# Editing a minibinder against a nicotinamide-nucleotide amidohydrolase family protein

The target is a nicotinamide-nucleotide amidohydrolase family protein from Actinomycetota, possibly a single domain of it.

Target sequence: MQTAPELINALKQRGETVSTVESLTGGLLCASLTDVAGSSAVVRGGVVAYTIDAKRDVVAVDPALLREHGAVSAQVAVALADRILAIFGSTWALSTTGVAGPATQEGKPVGTVFVGVSGPYSEVLELHLEGDRYDIRQQTCQAAMELLLRALEYEREAVSLE

Starting binder, 76 residues: MKTFTYEFDGKKYHIEVEFDDDGMVVVRAYQDDNEPISLQLLVPKNLDRNAEKREKAMEFAVERIKDWIEYFDENR

This is the structural model for those sequences.
Amino acid sequence: MQTAPELINALKQRGETVSTVESLTGGLLCASLTDVAGSSAVVRGGVVAYTIDAKRDVVAVDPALLREHGAVSAQVAVALADRILAIFGSTWALSTTGVAGPATQEGKPVGTVFVGVSGPYSEVLELHLEGDRYDIRQQTCQAAMELLLRALEYEREAVSLE
Amino acid sequence: MKTFTYEFDGKKYHIEVEFDDDGMVVVRAYQDDNEPISLQLLVPKNLDRNAEKREKAMEFAVERIKDWIEYFDENR
């Protein structure tokens, strides 16, 4: 996979770090990053917050957000990333939450995915992915890494809006 | 809410951009009746007092979603 080596290299050149918090991807995102030799220079770590209880109890996502929006939501994706950013003290944090299938979740169809990035600024990307459970989880990891890679490119402009 | 069309590689996308209740810029793109691509950009709350910053934030969000449209088109 070309995106993971490219992202690791970009973070190394910038002297920046990343952490992850994953739901539907079950640790695959962090594994994809750490597959790259030398990634320990930039990957601080990750958490798998697979269940709603883990998001509330381990990651300390505000229970009101979970009640109001559900775990598969832009709001929870942001909250997850913000919490993990603080926990690891990394420059950036990536979050994943969504419906890999085969069953729907929270009334949302299979393939509904939110990928969040937090750091100097925050973004959330909502996707409607096709394929089976494996395909959806793999595409989510790819989109998460791409989200951060593009965020590095646009960071200067995003920060100037503050 | 602002709306417009964006054309890439012969395909037409409808883009919607607005501020939500929390002051975040939300941009969405649709290709015909397909599921939306949605991008949320966190914008400082005090931008409500500065029309220039609000306009720049929406332009930035629109630029971001056009990049995502091109990415998904290339990877389909």

The site combines a target strand, S122 to H128, with a helical face running from Q142 to L161. The binder's fourth strand pairs with the target strand through the backbones of S38 and Q40. Its second helix lays F60, R64, D67, W68 and Y71 against the helical face.

Every structure here is computed, and every effect comes from a prediction model's assessment of the interface rather than a measurement. Each design is compared with the parent sequence, meaning the best so far. Residues belong to the binder unless marked as the target's.

## Design 1

Carrying E35→Q, L41→Q, F60→Y and R64→I, the binder is predicted to attach far less firmly. The pose shifts, strand position 41 leaves target Y121, and helix position 60 keeps only target Y154. Isoleucine cannot replace the salt bridge from R64 to target E123, though any of these losses could contribute.

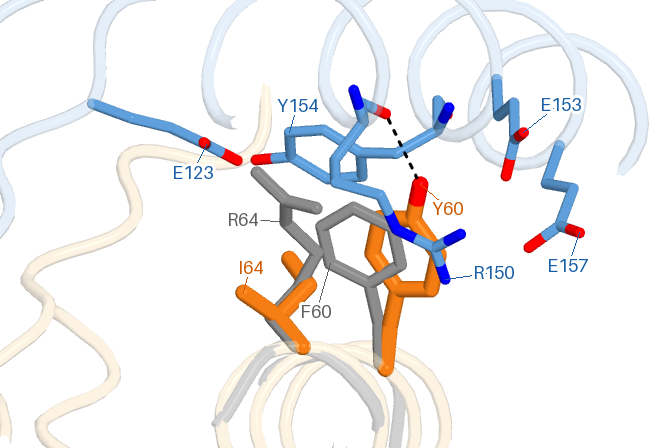
F60→Y and R64→I near target E123 and Y154, with the old binder overlaid on the new pose, old side chains gray, new ones orange and target residues blue. Throughout, dashed lines are the polar contacts of just the one model drawn; the discussion ignores those that don't recur across predictions.

## Design 2

The mutant with P36→K, E63→I, D67→E and Y71→P is classed as reducing predicted affinity. E67 preserves the hydrogen bond to target Y154, but P71 gives up target Q142, E146 and R150, and loop position 36 loosens from target H128. Proline, lacking a backbone NH, may also disturb the helix.

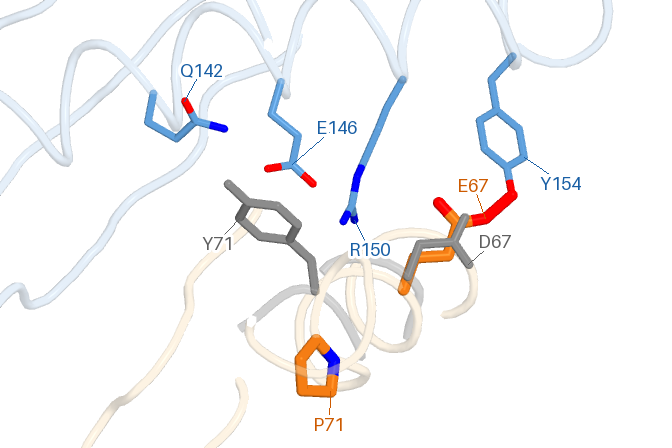
D67→E and Y71→P beside target Q142, E146, R150 and Y154.

## Design 3

With P36→V and R64→K, the binder is a predicted hit comparable to the parent sequence, which stays unchanged. V36 only grazes target H128. Lysine retains the salt bridge to target E123 and adds a hydrogen bond to target Y121, suggesting that either positive side chain can serve.

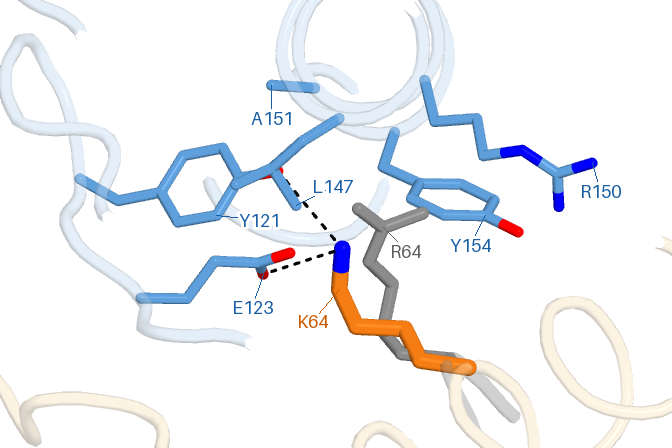
R64→K among target Y121, E123 and Y154.

## Design 4

Given L41→E, L42→M, F60→I and E63→L, the binder is expected to attach about as firmly, and the edits are set aside. M42 gains a backbone hydrogen bond with target S122, and L63 removes a negative charge near target E157. Those gains may be offset because E41 sits near the like charge of target E123 and the smaller I60 retains only target L161.

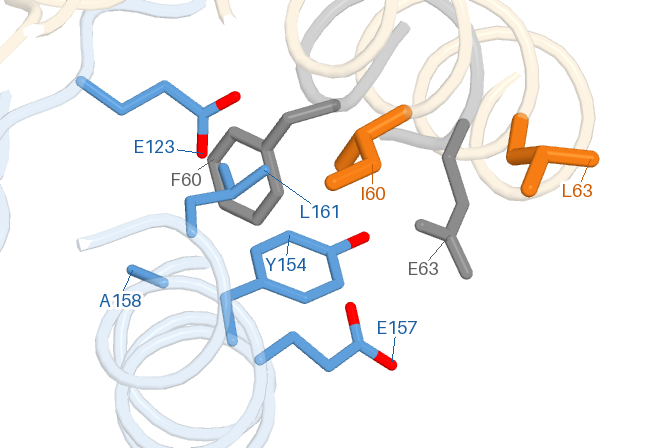
F60→I and E63→L facing target Y154, E157 and L161.

## Design 5

The pair S38→T and L42→F is computed to enhance affinity. Both lie on the pairing strand. T38 keeps its backbone bond with target E126 and adds packing there, while F42 adds a backbone bond to its contact with target S122. Threonine and phenylalanine both suit strands, which may steady the pairing. This becomes the parent sequence.

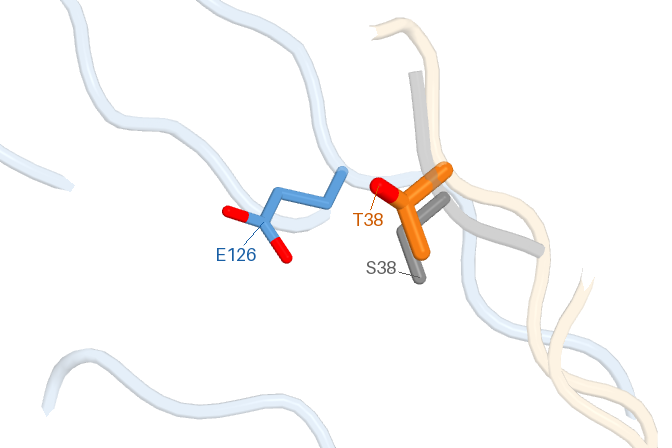
S38→T beside target E126.

## Design 6

With K53→R, F60→Y and R64→N, the binder models as a far weaker hit. Position 53 moves its hydrogen bond from the backbone of target E162 to that of target L161, and Y60 loses target Y154. Neutral N64 forfeits the bonds to target Y121 and E123, again suggesting a role for positive charge.

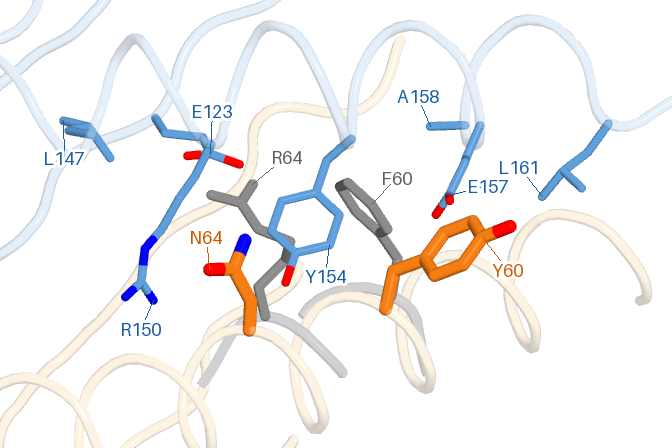
F60→Y and R64→N near target E123, Y154 and L161.

## Design 7

Carrying P36→A, P44→S, K53→M and D67→L, the binder is predicted to hold less firmly. Nonpolar M53 and L67 lose hydrogen bonds to target E162 and Y154, respectively. S44 pairs with target S122, but the pose shifts: Q40 replaces T38 opposite target E126, so the strand appears to slip out of register.

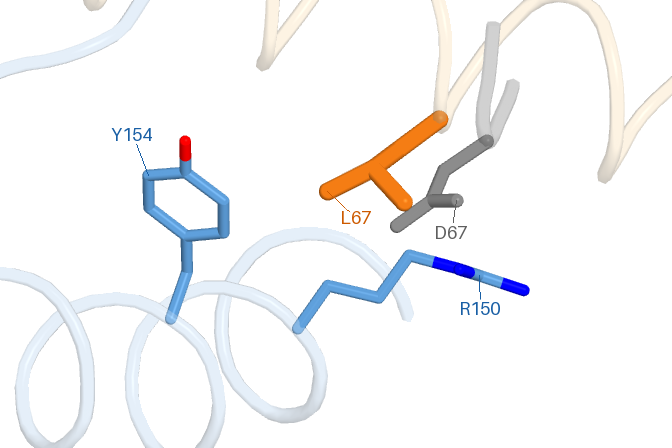
D67→L beside target R150 and Y154.

## Design 8

The combination of D22→Y and L39→I is affinity-neutral in the model and is not kept. Loop residue Y22 newly reaches target E68 and H69, while I39 retains target L125 but loses target E123. D67 and Y71 also lose hydrogen bonds, so the new contacts may simply replace old ones.

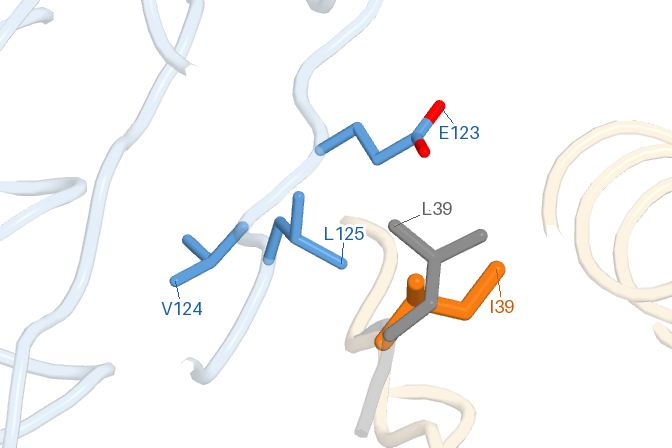
L39→I alongside target E123, V124 and L125.

## Design 9

With Q40→Y and N46→R, the binder is a stronger predicted hit. Glutamine offers only a backbone bond to target V124. Tyrosine keeps it, rests its ring against target A74, F114 and V124, and hydrogen-bonds to target E126. Covering this hydrophobic patch is the likelier explanation, since position 46 in the first helix has no lasting contact, but the edits are not tested separately. Both enter the parent sequence.

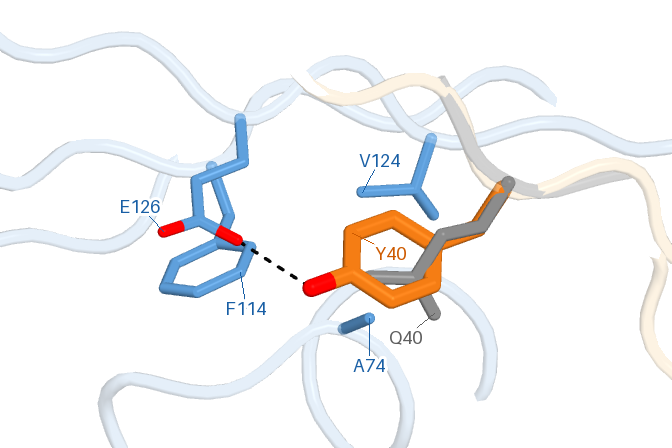
Q40→Y among target A74, F114, V124 and E126.

## Design 10

Bearing E35→I, K53→E, E63→A and R64→Y, the binder is expected to attach less firmly. Y64 touches target R150 and Y154 but trades the salt bridge with target E123 for a hydrogen bond, and I35 only brushes target H128. Extra bulk at 64 may be a poor substitute for charge.

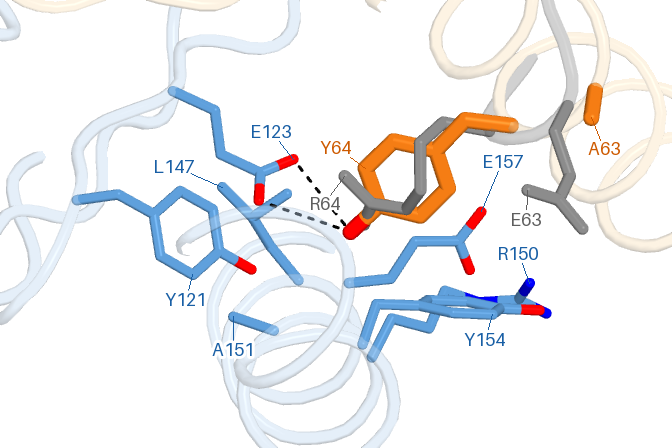
R64→Y and E63→A near target E123, R150, Y154 and E157.

## Design 11

Together, L39→D, K56→N and F60→H class as lowering predicted affinity. The pose shifts, T38 unpairs from target E126, and H60 loses target E157, A158 and L161. Aspartate plausibly fits badly where leucine lies against the target's acidic E123 and nonpolar L125.

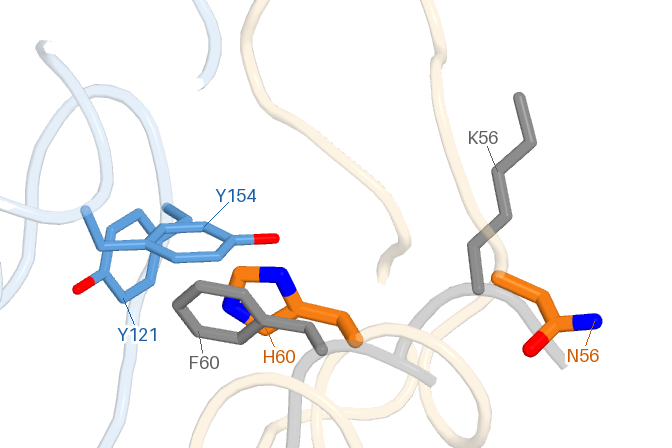
F60→H and K56→N with target Y121 and Y154, the old binder overlaid on the new pose.

## Design 12

With E35→L and F60→L, the modelled hit is comparable to the parent sequence, which stands. L35 maintains contact with target H128, and L60 keeps target E157 and L161 while losing target Y154 and A158. As in design 4, a smaller hydrophobic residue seems tolerable at 60.

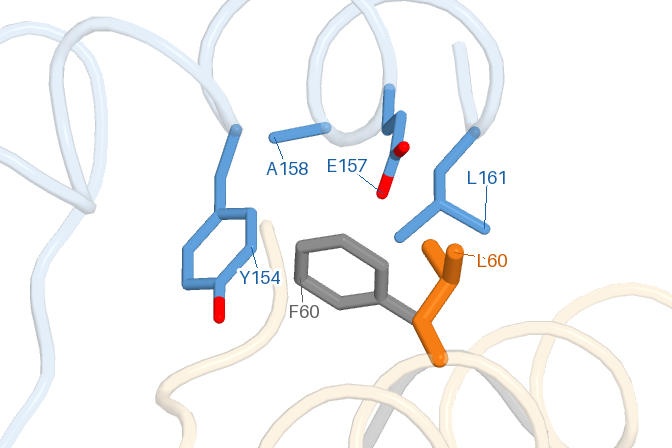
F60→L facing target Y154, E157, A158 and L161.

## Design 13

Carrying E35→L, V43→I, P44→S and R64→K, the binder is predicted to attach more firmly. The contacts do not explain why: L35 and K64 keep their predecessors' partners, I43 has none, and S44 loosens from target E162. All four edits carry forward.

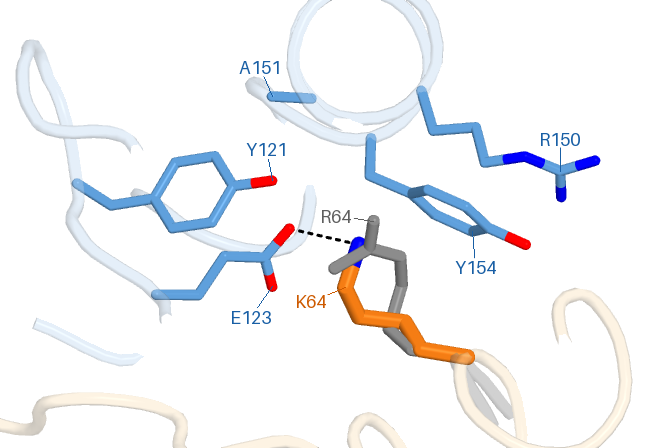
R64→K beside target Y121, E123 and Y154.

## Design 14

The mutant with Y40→K and A57→I is computed to reduce affinity sharply. K40 retains the backbone bond to target V124 but loses the ring's packing and the hydrogen bond to target E126. I57 gains contact with target L161. Alongside design 9, this suggests that position 40 supplies much more than strand pairing.

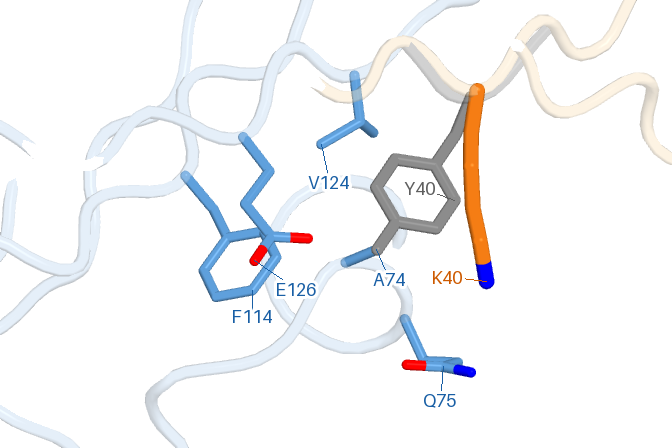
Y40→K among target A74, F114, V124 and E126.

## Design 15

With I37→D, T38→H, L41→N and K56→Y, the binder is a much weaker predicted hit. Y56 settles against target L161, but the pose shifts and positions 37, 38 and 41 lose target L127, E126 and Y121, respectively. Making two hydrophobic strand residues polar probably helps undo the pairing.

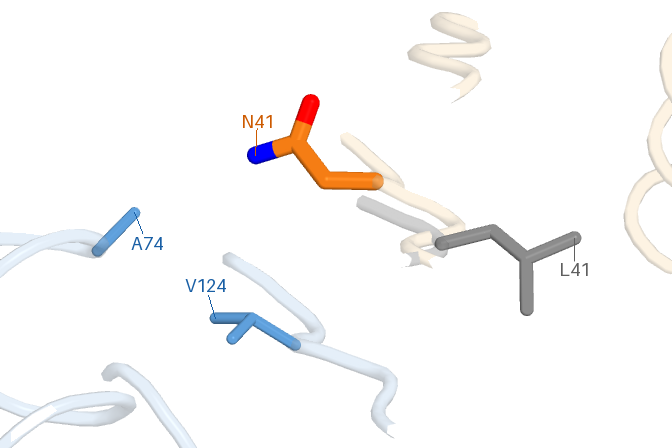
L41→N with target A74 and V124, the old binder overlaid on the new pose.

## Design 16

Given L35→H, T38→N, K53→F and E63→R, the binder is expected to hold less firmly. Several changes look favorable: H35 and N38 add hydrogen bonds to target H128 and E126, and R63 turns a like-charge pairing with target E157 into a salt bridge. However, I37 loses target L127 and Y40 loses target F114, and that hydrophobic packing may matter more.

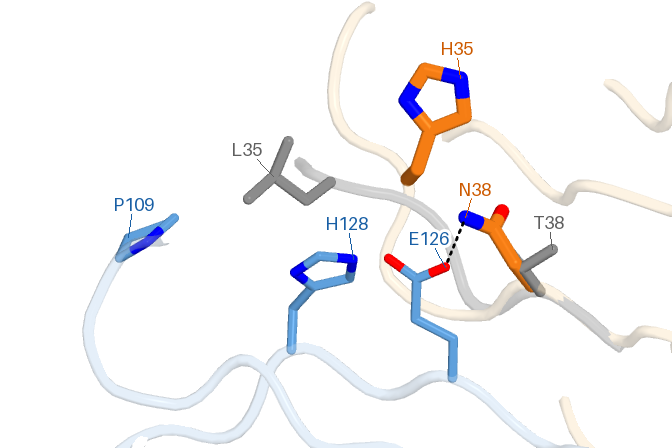
T38→N and L35→H near target P109, E126 and H128.

## Design 17

The pair L35→I and S44→E is classed as greatly reducing predicted affinity. I35 still meets target H128, although I37 loses target L127. E44 lacks even serine's slight contact with target E162, perhaps through charge repulsion. These small changes hardly explain so large a drop.

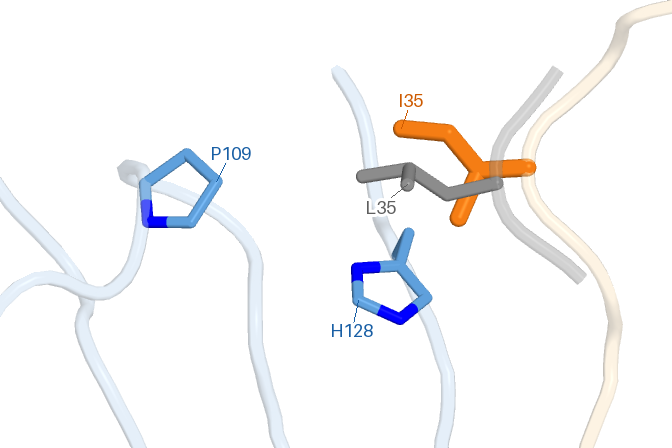
L35→I beside target P109 and H128.

## Design 18

With D22→G, L47→V and D48→A, the binder models as a stronger hit and becomes the parent sequence. In the first helix, position 47 goes from grazing target L161 to resting against target E162, which also gains hydrogen bonds from S44 and K53. Positions 22 and 48 have no lasting contacts, but removing their negative charges may ease the approach to this acidic site.

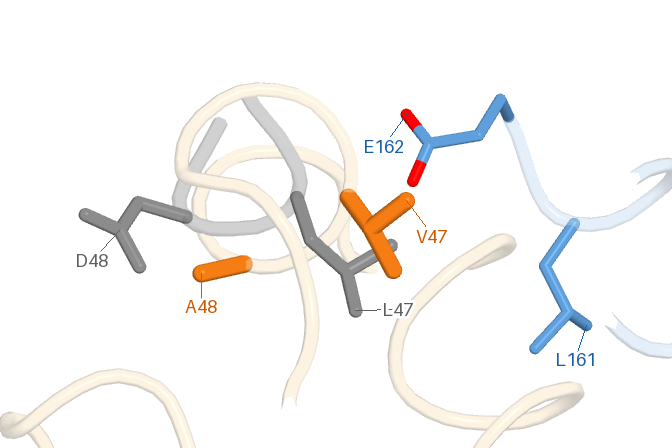
L47→V and D48→A near target L161 and E162.

## Design 19

Carrying D67→L and W68→K, the binder is predicted to attach far less firmly. L67 loses the hydrogen bond to target Y154. K68 forms a salt bridge with target E123 but abandons target E146, L147 and R150, probably because a slender lysine cannot cover the surface that tryptophan does.

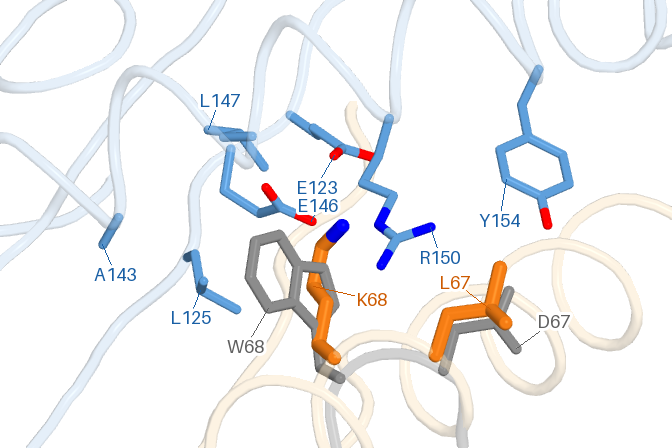
W68→K and D67→L among target E123, L125, L147, R150 and Y154.

## What the target wants

Design 18 is the best overall, with a confidently modelled interface and far better predicted binding than the start.

Final sequence: MKTFTYEFDGKKYHIEVEFDDGGMVVVRAYQDDNLPITLYLFISKRVARNAEKREKAMEFAVEKIKDWIEYFDENR

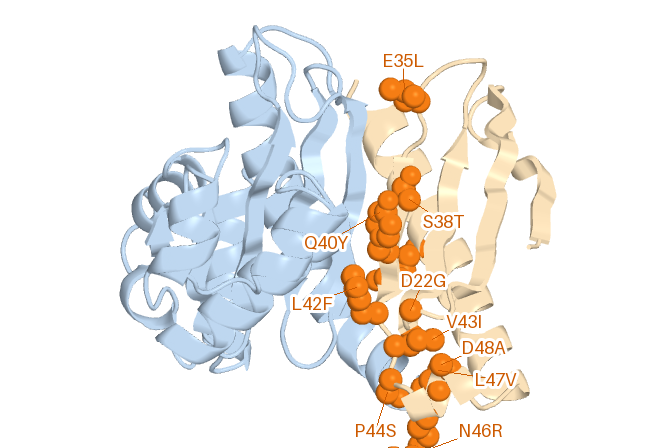
The final complex, with the target pale blue, the binder pale orange and side chains that differ from the start as orange spheres.

The predictions favor a binder strand paired in register with target S122, V124 and E126, through F42, Y40 and T38. Tyrosine at 40 adds both an aromatic surface and a hydrogen bond, while hydrophobic I37, L39 and L41 pack alongside. In the preceding loop, leucine at 35 suits target H128.

On the second helix, they favor a hydrophobic residue at 60, lysine or arginine at 64 for target E123, aspartate at 67 for target Y154, and broad aromatic rings at 68 and 71. S44, V47 and K53 together hold the target's terminal E162.

They disfavor designs that put aspartate at 37 or 39, lysine at 40 or 68, glutamate at 44, a neutral residue at 64 or proline at 71. Because every design combines edits, each preference is an inference rather than an isolated effect.